The starting design is an antibody Fv that sits across several strands of an actinomycete acyl-CoA thioesterase, with CDR-H3 at the centre of the site and other VH and VL loops on either side. Nothing here was measured: structures are predicted, and every binding outcome is inferred from them.

Target: MEWIDTDAAGIYHNTTVVRFAEAAEAELMRRYDIPGYFPVAPRVRYEVEFEASIRFGEEVETRVELIRLGRSSMTFGFEVWRSTEDGKPDRRAARGSYVTVHVPDKETGGSAPWPAAWRAALDAAGAAGRAEPDGASAH

Starting design: VH: QVQLVQSGAEVKKPGSSVKVSCKASGYTNDFYYINWVRQAPGQGLEWMGRVLLRDGSTDYAEKFKKRVTITADKSTSTAYMELSSLRSEDTAVYYCARQLKFLGYLDYWGQGTLVTVSS VL: EIVLTQSPDFQSVTPKEKVTITCSANSALYNVYWYQQKPDQSPKLWVHGAGKLASGVPSRFSGSGSGTDFTLTINSLEAEDAATYYCHHDGPSSSTFGGGTKVEIK

Folding the sequences together gives this model.
């Protein structure tokens, strides 16, 4: 935890929670070997509920889950927990969700389906099911 | 859309148990709780507990902890609430309500199940 | 244990007048949620985080407050607003409702 992330009273700024969630998301994408994810996945929506403050010197545990894998979007859920020195969380400080959208070319700006290899890797992570039109059945 | 459909009304004798079901439809993942909330005639809302569909973990109100069991079957998207050792004061409408795991509010409610406990 | 105390228990209010419903917590909270319930119906989500109105809720409703004191306001009461309103807090291992406030048209 960095001193620069706290205000004058030693309490973290509300925007620091977003940085915690994205750090955990980066770890998730690294674990599933999804290179080049962040430059093509702008964040388009956040919802955050704050429940307690986090003071300087308190450890945080951030939990992130992929809760919906859409055709061209992902929805993540997260919790930020304040912990004692021995790593047991004693208070949830924030919770929420956010959405990323696949934009493979910043210049043209349109959304596109996620790469099939990324979808396959993320499907094994227990992502939320998606509704797809099933007009392509063998029948 | 998202719907929660509960099992039908029940009439029970004191000392027996009741099991109410709540089937969720219109949502394709399991990152939500089903909460159970009861309302005695003319009274307010009383939270009983909840179950997370994803892993079956539960939270119970202290008042009900010894008499209530809340379970989930994620293959059918159905939650169950069983209340044992029924008394006349357990006569109430029992609601189920959805809470997305990462939000705090109850966004969809079932139609309610009247449980009448009479001797 | 969080306890929510609503006040008043009951209000009878002339149409077009302002209604204020309070919800007081026994310790500081960041927000509460509000539900509307009409007779013989299930509750409906009405106001959620940061005073955001649920879909379809008229703009005459607003939610505000922080710390221990929260309010739901109807700035000009309409006939269809006659209902019981509940505040709600959700913690990590438990949830709690206020006792409710019944609003009637005088």
């Amino acid at each position: 935890m960095e001193w620069i992330d706290t205000d004058a009273a030693g309490i973290y700024h509300n925007t620091t929670v977003v940085r915690f969630a994205e750090a955990a998301e980066a770890e998730l994408m690294r674990r599933y070997d999804i290179p080049g994810y962040f430059p093509v996945a702008p964040r388009v929506r956040y919802e955050v509920e704050f429940e307690a403050s986090i003071r300087f010197g308190e450890e945080v545990e951030t939990r992130v889950e992929l809760i919906r894998l859409g055709r061209s979007s992902m929805t993540f859920g997260f919790e930020v927990w304040r912990s004692t020195e021995d790593g047991k969380p004693d208070r949830r400080a924030a919770r929420g969700s956010y959405v990323t959208v696949h934009v493979p070319d910043k210049e043209t700006g349109g959304s596109a389906p996620w790469p099939a290899a990324w979808r396959a890797a993320l499907d094994a992570a227990g992502a939320a099911g998606r509704a797809e039109p099933d007009g392509a059945s063998a029948h | 859309q998202v719907q929660l459909v509960q099992s039908g009304a029940e009439v029970k004798k004191p000392g027996s148990s009741v099991k109410v079901s709540c089937k969720a439809s219109g949502y394709t993942n399991d990152f939500y709780y089903i909460n159970w909330v009861r309302q005695a005639p003319g009274q307010g809302l009383e939270w009983m507990g909840r179950v997370l569909l994803r892993d079956g973990s539960t939270d119970y109100a202290e008042k009900f902890k010894k008499r209530v069991t809340i379970t989930a079957d994620k293959s059918t998207s159905t939650a169950y609430m069983e209340l044992s050792s029924l008394r006349s004061e357990d006569t109430a409408v029992y609601y189920c309500a959805r809470q997305l795991k990462f939000l705090g509010y109850l966004d969809y409610w079932g139609q309610g199940t009247l449980v009448t406990v009479s001797s | 244990e969080i306890v929510l105390t609503q006040s008043p228990d009951f209000q009878s209010v002339t149409p077009k007048e302002k209604v204020t419903i309070t919800c007081s917590a026994n310790s500081a909270l960041y927000n509460v949620y509000w539900y509307q319930q009409k007779p013989d119906q299930s509750p409906k989500l009405w106001v959620h985080g940061a005073g955001k109105l649920a879909s379809g809720v008229p703009s005459r409703f607003s939610g505000s407050g922080s710390g221990t004191d929260f309010t739901l306001t109807i700035n000009s009461l309409e006939a269809e607003d006659a209902a019981t309103y509940y505040c709600h807090h959700d913690g990590p291992s438990s949830s709690t409702f206020g006792g409710g406030t019944k609003v009637e048209i005088k």

Numbering is sequential along each chain, and residues without a VH or VL label belong to the target. In CDR-H3, VH Phe102 lies over Glu65, Ile67, Gly77, Phe78, Glu79 and Gly96, and VH Lys101 forms a salt bridge with Glu65, as does VH Arg54 from CDR-H2. CDR-H1 reaches Glu65 and Ile67, while CDR-L1 covers Glu49 to Ala52. In CDR-L3, VL Asp90 pairs with Arg95, and VL Pro92 rests against Trp81 and Arg92. This design is the initial reference, and each candidate is made from and compared with the reference of the moment.

VH Phe102Val + VL Tyr30Phe underperforms in silico by a wide margin, and no reliable pose emerges. Valine is too short to cover the strands as the VH Phe102 ring does, whereas the VL change removes only a hydroxyl beside Phe50, Glu51 and Ala52. The lost ring is the likelier cause, though the two changes are not separated.

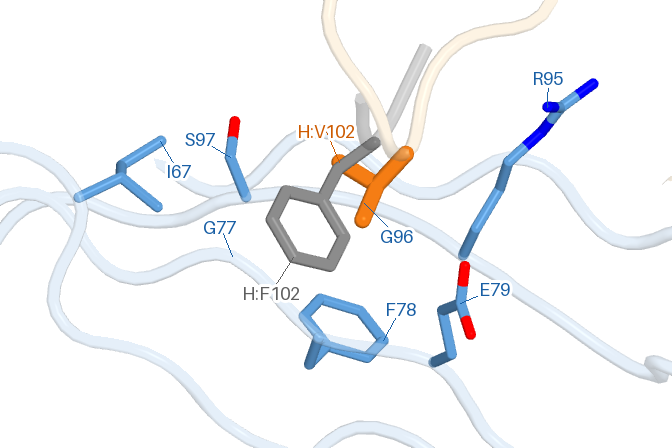
VH Phe102Val laid onto the earlier pose near Ile67, Gly77 and Gly96, with the old side chain gray, the new one orange and target residues blue. In every panel, a dashed line is a polar contact in that particular model; some don't hold up in repeat predictions, and the text doesn't count them.

With VL Tyr33Leu, predicted affinity is essentially unchanged. The CDR-L1 tyrosine lies against Glu49 and hydrogen-bonds to it, while leucine makes no lasting contact. CDR-H3 may compensate: VH Leu103 meets Glu49, VH Tyr105 bonds to Glu47, and VH Phe102 gains a backbone hydrogen bond with Gly96. The change is not kept.

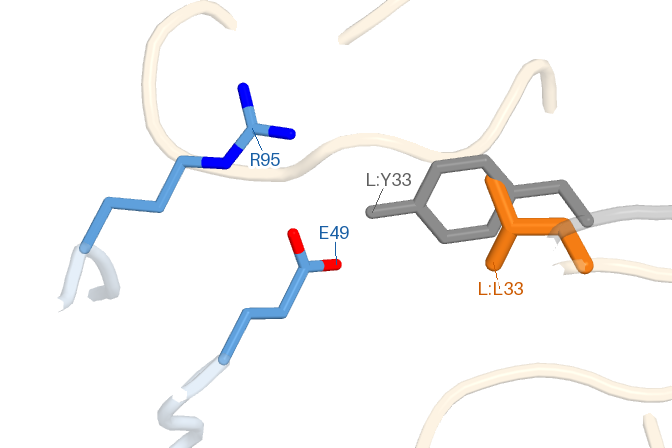
VL Tyr33Leu with Glu49 and Arg95.

VH Gln99Tyr is far less likely to bind, by the model, which cannot place it with confidence. The glutamine only grazes Arg95, so lost contact explains little. A bulky ring at the base of CDR-H3 may crowd the interface or distort the loop.

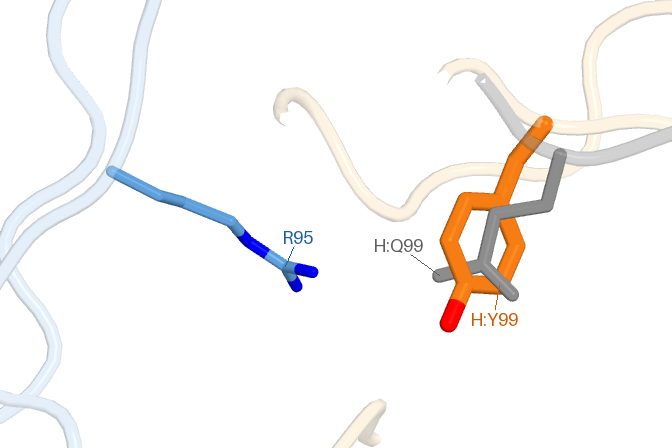
VH Gln99Tyr beside Arg95.

For VH Asn29Ser + VL Tyr30Gly, the modelled interface improves. Serine preserves the asparagine's hydrogen bond to the Ile67 backbone, while glycine gives up the tyrosine's packing and only brushes Phe50 and Glu51. VH Phe102 gains the backbone bond with Gly96, and VH Tyr105 leans on and bonds to Glu47. Smaller flanking residues may let CDR-H3 settle better, but neither change can be credited alone. Both enter the reference.

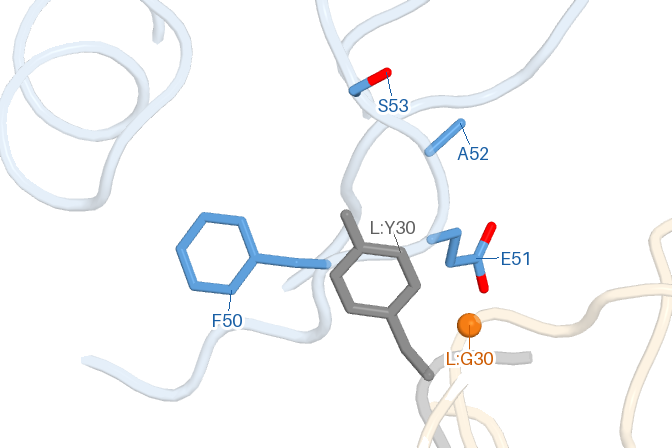
VL Tyr30Gly beside Phe50, Glu51, Ala52 and Ser53.

Predicted affinity decreases sharply with VH Ser29Thr + VH Phe102Tyr, and the pose becomes uncertain. Threonine retains a hydroxyl that could, in principle, still reach the Ile67 backbone. Tyrosine retains the ring but adds a polar tip, for which the surface around Gly77 and Gly96 may offer neither room nor a partner. Either change could contribute.

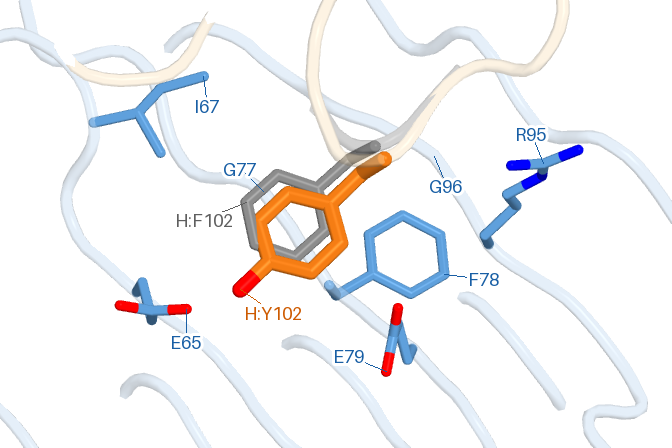
VH Phe102Tyr laid onto the earlier pose among Glu65, Ile67, Gly77, Glu79 and Gly96.

VH Arg54Leu + VH Phe102Asn also underperforms heavily in silico, without a dependable pose. In this reference VH Arg54 only skims the loop at Gly126, Ala128 and Gly129, so it has little contact to lose. Exchanging the broad, nonpolar VH Phe102 ring for a small amide probably costs more.

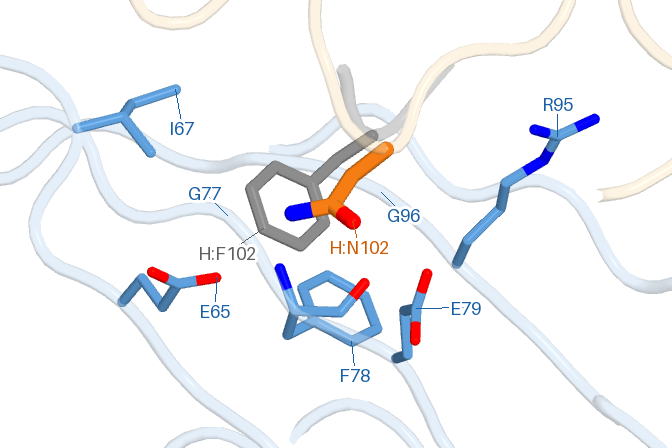
VH Phe102Asn laid onto the earlier pose near Ile67, Gly77, Phe78 and Gly96.

VH Phe31Leu is about as likely to bind as the reference, by the model. Leucine keeps the phenylalanine's contacts with Glu65 and Ile67 but loses Gly129. Nearby, VH Ser29 meets Ile67, VH Asp30 meets Ala131, and VH Arg54 regains its salt bridge with Glu65. This CDR-H1 position seems to accept an aliphatic side chain as readily as a ring. The reference stays as it is.

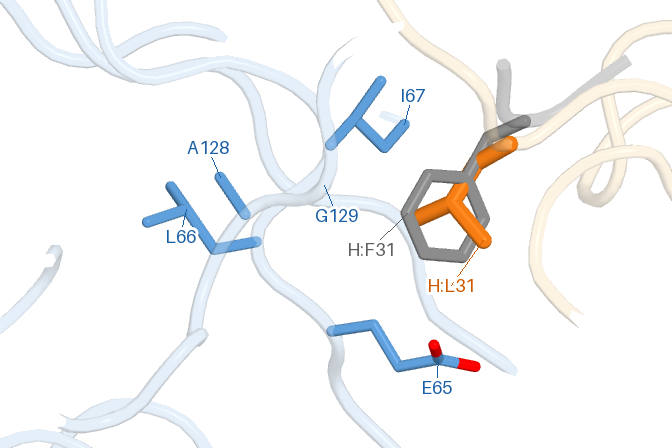
VH Phe31Leu near Glu65, Ile67 and Gly129.

The modelled interface deteriorates with VH Leu53Thr + VH Gly104Arg, and the Fv adopts a different pose. Neither residue at VH 53 holds a contact with the target. The glycine sits lightly by Glu49 and Arg95, whereas the arginine lies against Arg63 and Glu65, with its positive charge close to that of Arg63. A long side chain may simply not fit where the glycine sits.

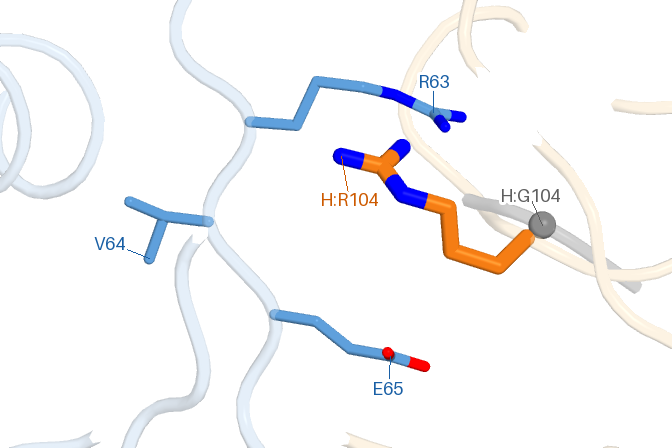
VH Gly104Arg near Arg63, Val64 and Glu65, with the old binder laid onto the new pose.

VH Phe102Lys + VL Asp90Pro brings a large decrease in predicted affinity and no credible pose. Lysine puts a flexible, charged chain where the ring covers the strands. Proline has neither the carboxylate that pairs with Arg95 nor a backbone NH, and it constrains CDR-L3. Either loss might be enough.

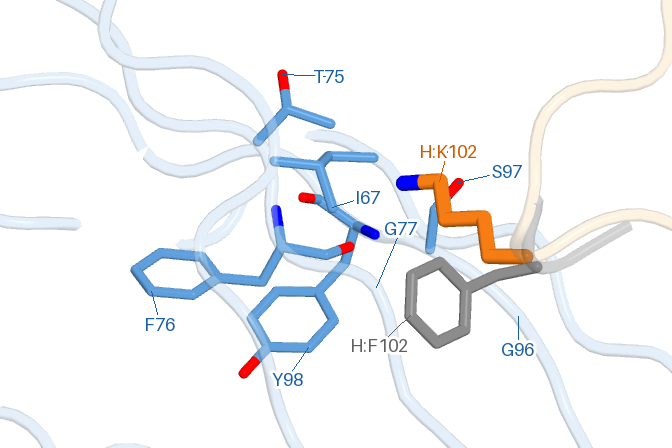
VH Phe102Lys laid onto the earlier pose near Ile67, Gly77, Gly96 and Tyr98.

VL Asp90Arg is much less likely to bind, by the model, and its placement is unresolved. The aspartate holds Arg95 through both a salt bridge and a backbone hydrogen bond. Arginine replaces that partner with a longer side chain of the same charge as Arg95. As the only change here, it is good evidence that this position matters, probably through charge pairing.

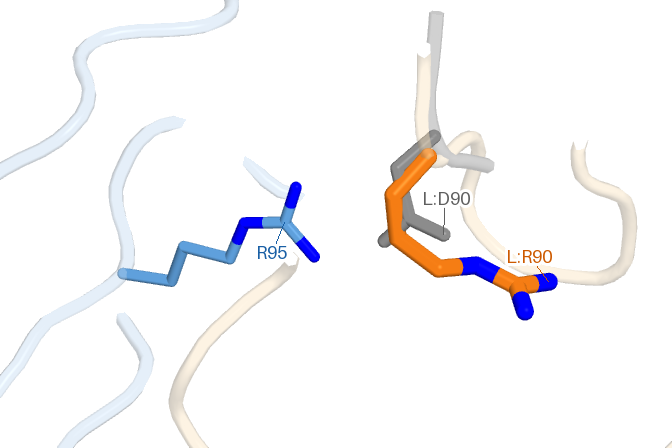
VL Asp90Arg beside Arg95.

VH Asp30Tyr performs on a par with the reference in silico. The aspartate touches Gly129, and the tyrosine extends that contact to Arg130. Extra coverage of this loop at the edge of the site appears to add little, and the change is not carried forward.

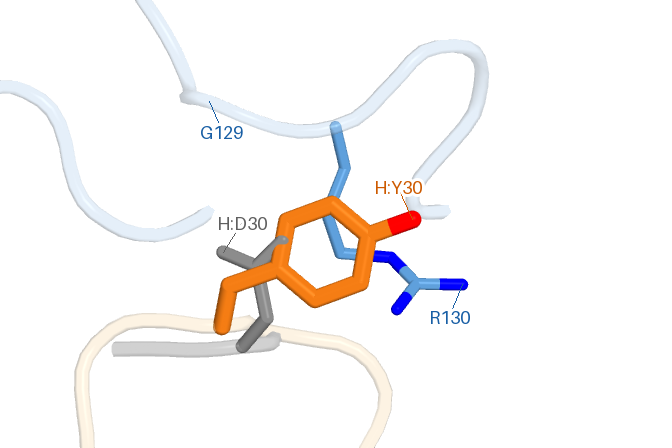
VH Asp30Tyr beside Gly129 and Arg130.

Predicted affinity increases with VL Tyr33Met. Like leucine earlier, methionine gives up the tyrosine's hydrogen bond and packing with Glu49 and has no stable target contact. The gain appears next door, where VL Asn31 bonds to the Phe50 backbone, so the effect may be an indirect adjustment of CDR-L1. Leucine was tried on a different reference, which prevents a direct comparison. This candidate becomes the reference.

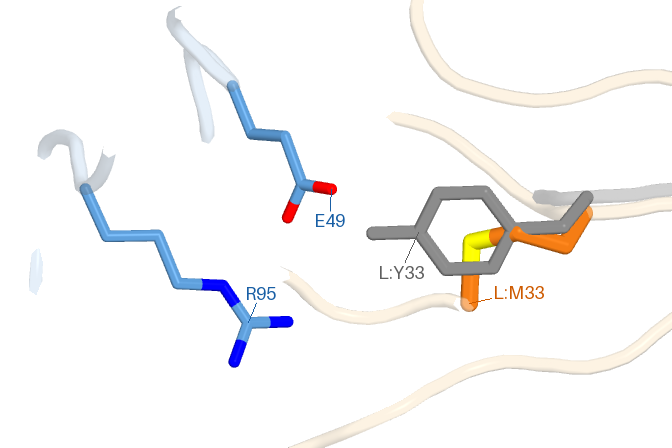
VL Tyr33Met with Glu49 and Arg95.

With VH Phe102Gln, the modelled interface deteriorates severely, leaving no trustworthy pose. This change isolates the position. The phenylalanine spans residues from Glu65 to Gly96 and makes a backbone bond with the latter. Because Gly77 and Gly96 lack side chains, they probably leave a flat floor that suits a nonpolar ring and that a flexible amide covers poorly.

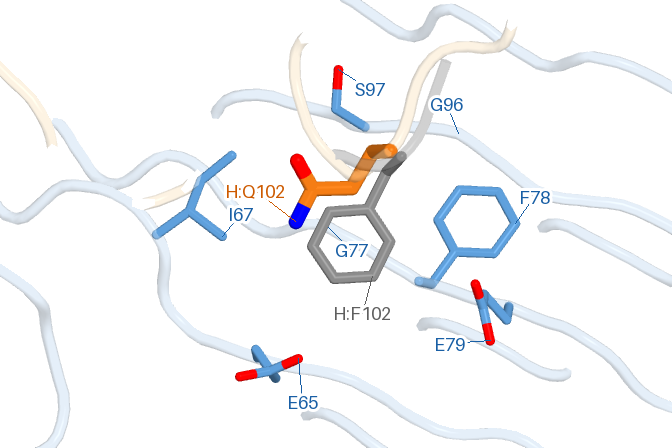
VH Phe102Gln laid onto the earlier pose near Ile67, Gly77, Glu79 and Gly96.

VH Leu103Phe + VL Pro92Glu outperforms the reference in silico. The new ring keeps the leucine's contacts with Glu47 and Glu49 and extends to Gly96 and Ser97. Where proline touches only Trp81, glutamate also lies along Arg92, bonds to its backbone and forms a salt bridge with Arg91. VL Asp90 and VL Gly91 add backbone hydrogen bonds to Arg92, while VH Ser29 loses its bond to Ile67 and VH Tyr105 leaves Glu47. Wider strand coverage and better charge matching could both help, and the two changes are kept together.

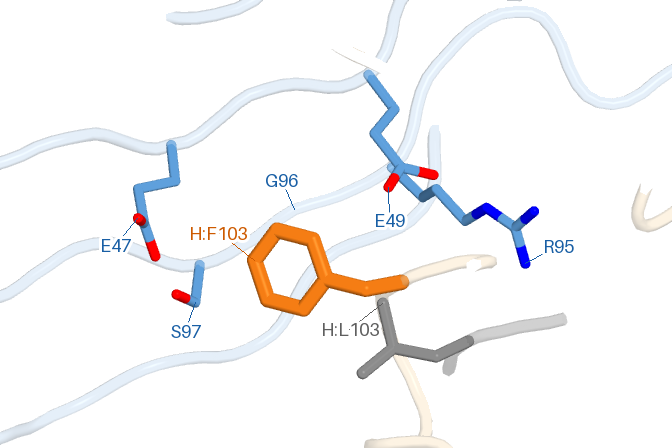
VH Leu103Phe among Glu47, Glu49, Arg95, Gly96 and Ser97.

VH Arg54Tyr + VL Gly91Arg lowers predicted affinity steeply. The tyrosine settles on Gly129, which the arginine only skims, and VH Asp30 gains a salt bridge with Arg130. However, VL Arg91 presses against the target's own Arg91, bringing like charges together. The glycine's backbone bond to Arg92 disappears, as do those of VL Asp90 to Arg92 and Arg95, and VH Phe31 leaves Glu65. Disruption of CDR-L3 is a plausible cause, though it is not isolated.

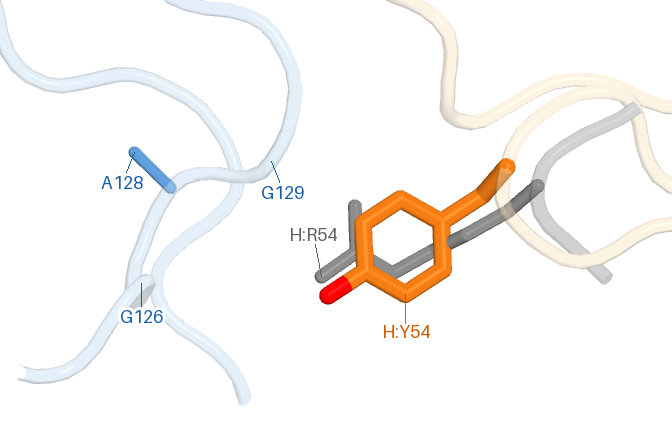
VH Arg54Tyr near Gly126, Ala128 and Gly129.

VH Leu53Pro + VH Arg54Tyr is less likely to bind, by the model, and the pose shifts. VH 53 still makes no lasting contact, and the tyrosine trades the arginine's faint touch around Gly129 for equally faint ones with Glu65 and Arg130. VH Leu100 reaches Ile67, but VH Lys101 loses its salt bridge with Glu65. Proline may reshape CDR-H2, although the tyrosine could also be responsible. Neither change is kept.

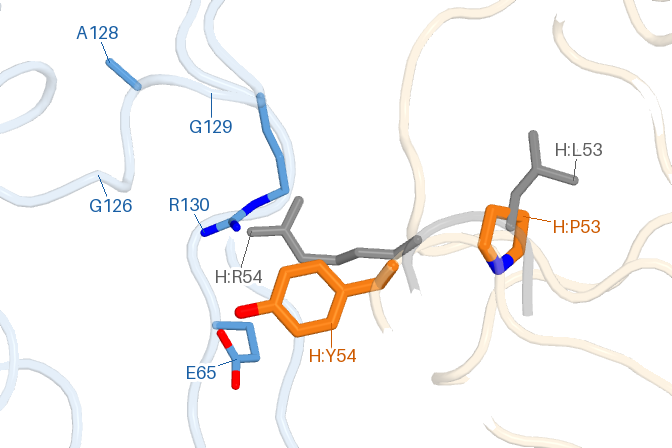
VH Leu53Pro + VH Arg54Tyr near Glu65, Gly126, Gly129 and Arg130.

The best design overall carries VH Asn29Ser + VH Leu103Phe + VL Tyr30Gly + VL Tyr33Met + VL Pro92Glu. It far outperforms the start in silico, and its interface is predicted with confidence.

Final design: VH: QVQLVQSGAEVKKPGSSVKVSCKASGYTSDFYYINWVRQAPGQGLEWMGRVLLRDGSTDYAEKFKKRVTITADKSTSTAYMELSSLRSEDTAVYYCARQLKFFGYLDYWGQGTLVTVSS VL: EIVLTQSPDFQSVTPKEKVTITCSANSALGNVMWYQQKPDQSPKLWVHGAGKLASGVPSRFSGSGSGTDFTLTINSLEAEDAATYYCHHDGESSSTFGGGTKVEIK

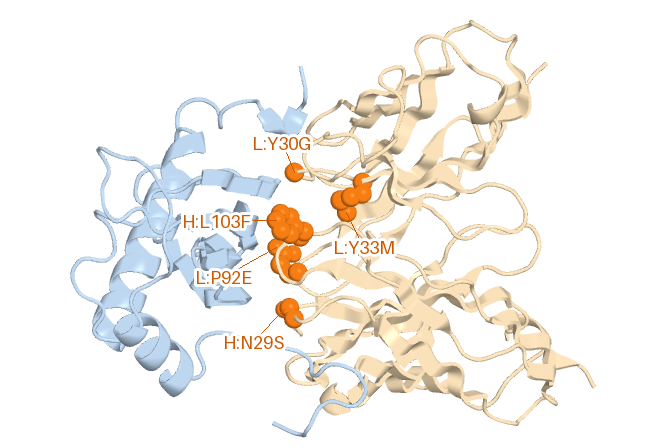
The whole final complex, with the target pale blue, the binder pale orange and side chains that differ from the start shown as orange spheres.

Against this target, the predictions favor an aromatic centre flanked by matched charges. VH 102 calls for phenylalanine over Ile67, Gly77 and Gly96, since every candidate that replaces it fares far worse. A second phenylalanine at VH 103 extends the coverage toward Glu47, Glu49 and Ser97. On one side, VH Lys101 pairs with Glu65, and a hydrophobic residue at VH 31 covers Glu65 and Ile67. On the other, Arg91, Arg92 and Arg95 suit an acidic CDR-L3, with aspartate at VL 90 and glutamate at VL 92, though the latter is only tested together with VH Phe103.

The favored design also has glycines at VH 104, VL 30 and VL 91, whose backbones bond to Glu49, Glu51 and Arg92 respectively, and methionine in place of tyrosine at VL 33. The predictions argue against positive charge in CDR-L3, tyrosine at VH 99 and, less certainly, arginine at VH 104. Changes at VH 53 and VH 54 appear only in pairs that underperform, so their own effects remain open, and extra contact with the loop around Gly129 shows no modelled benefit.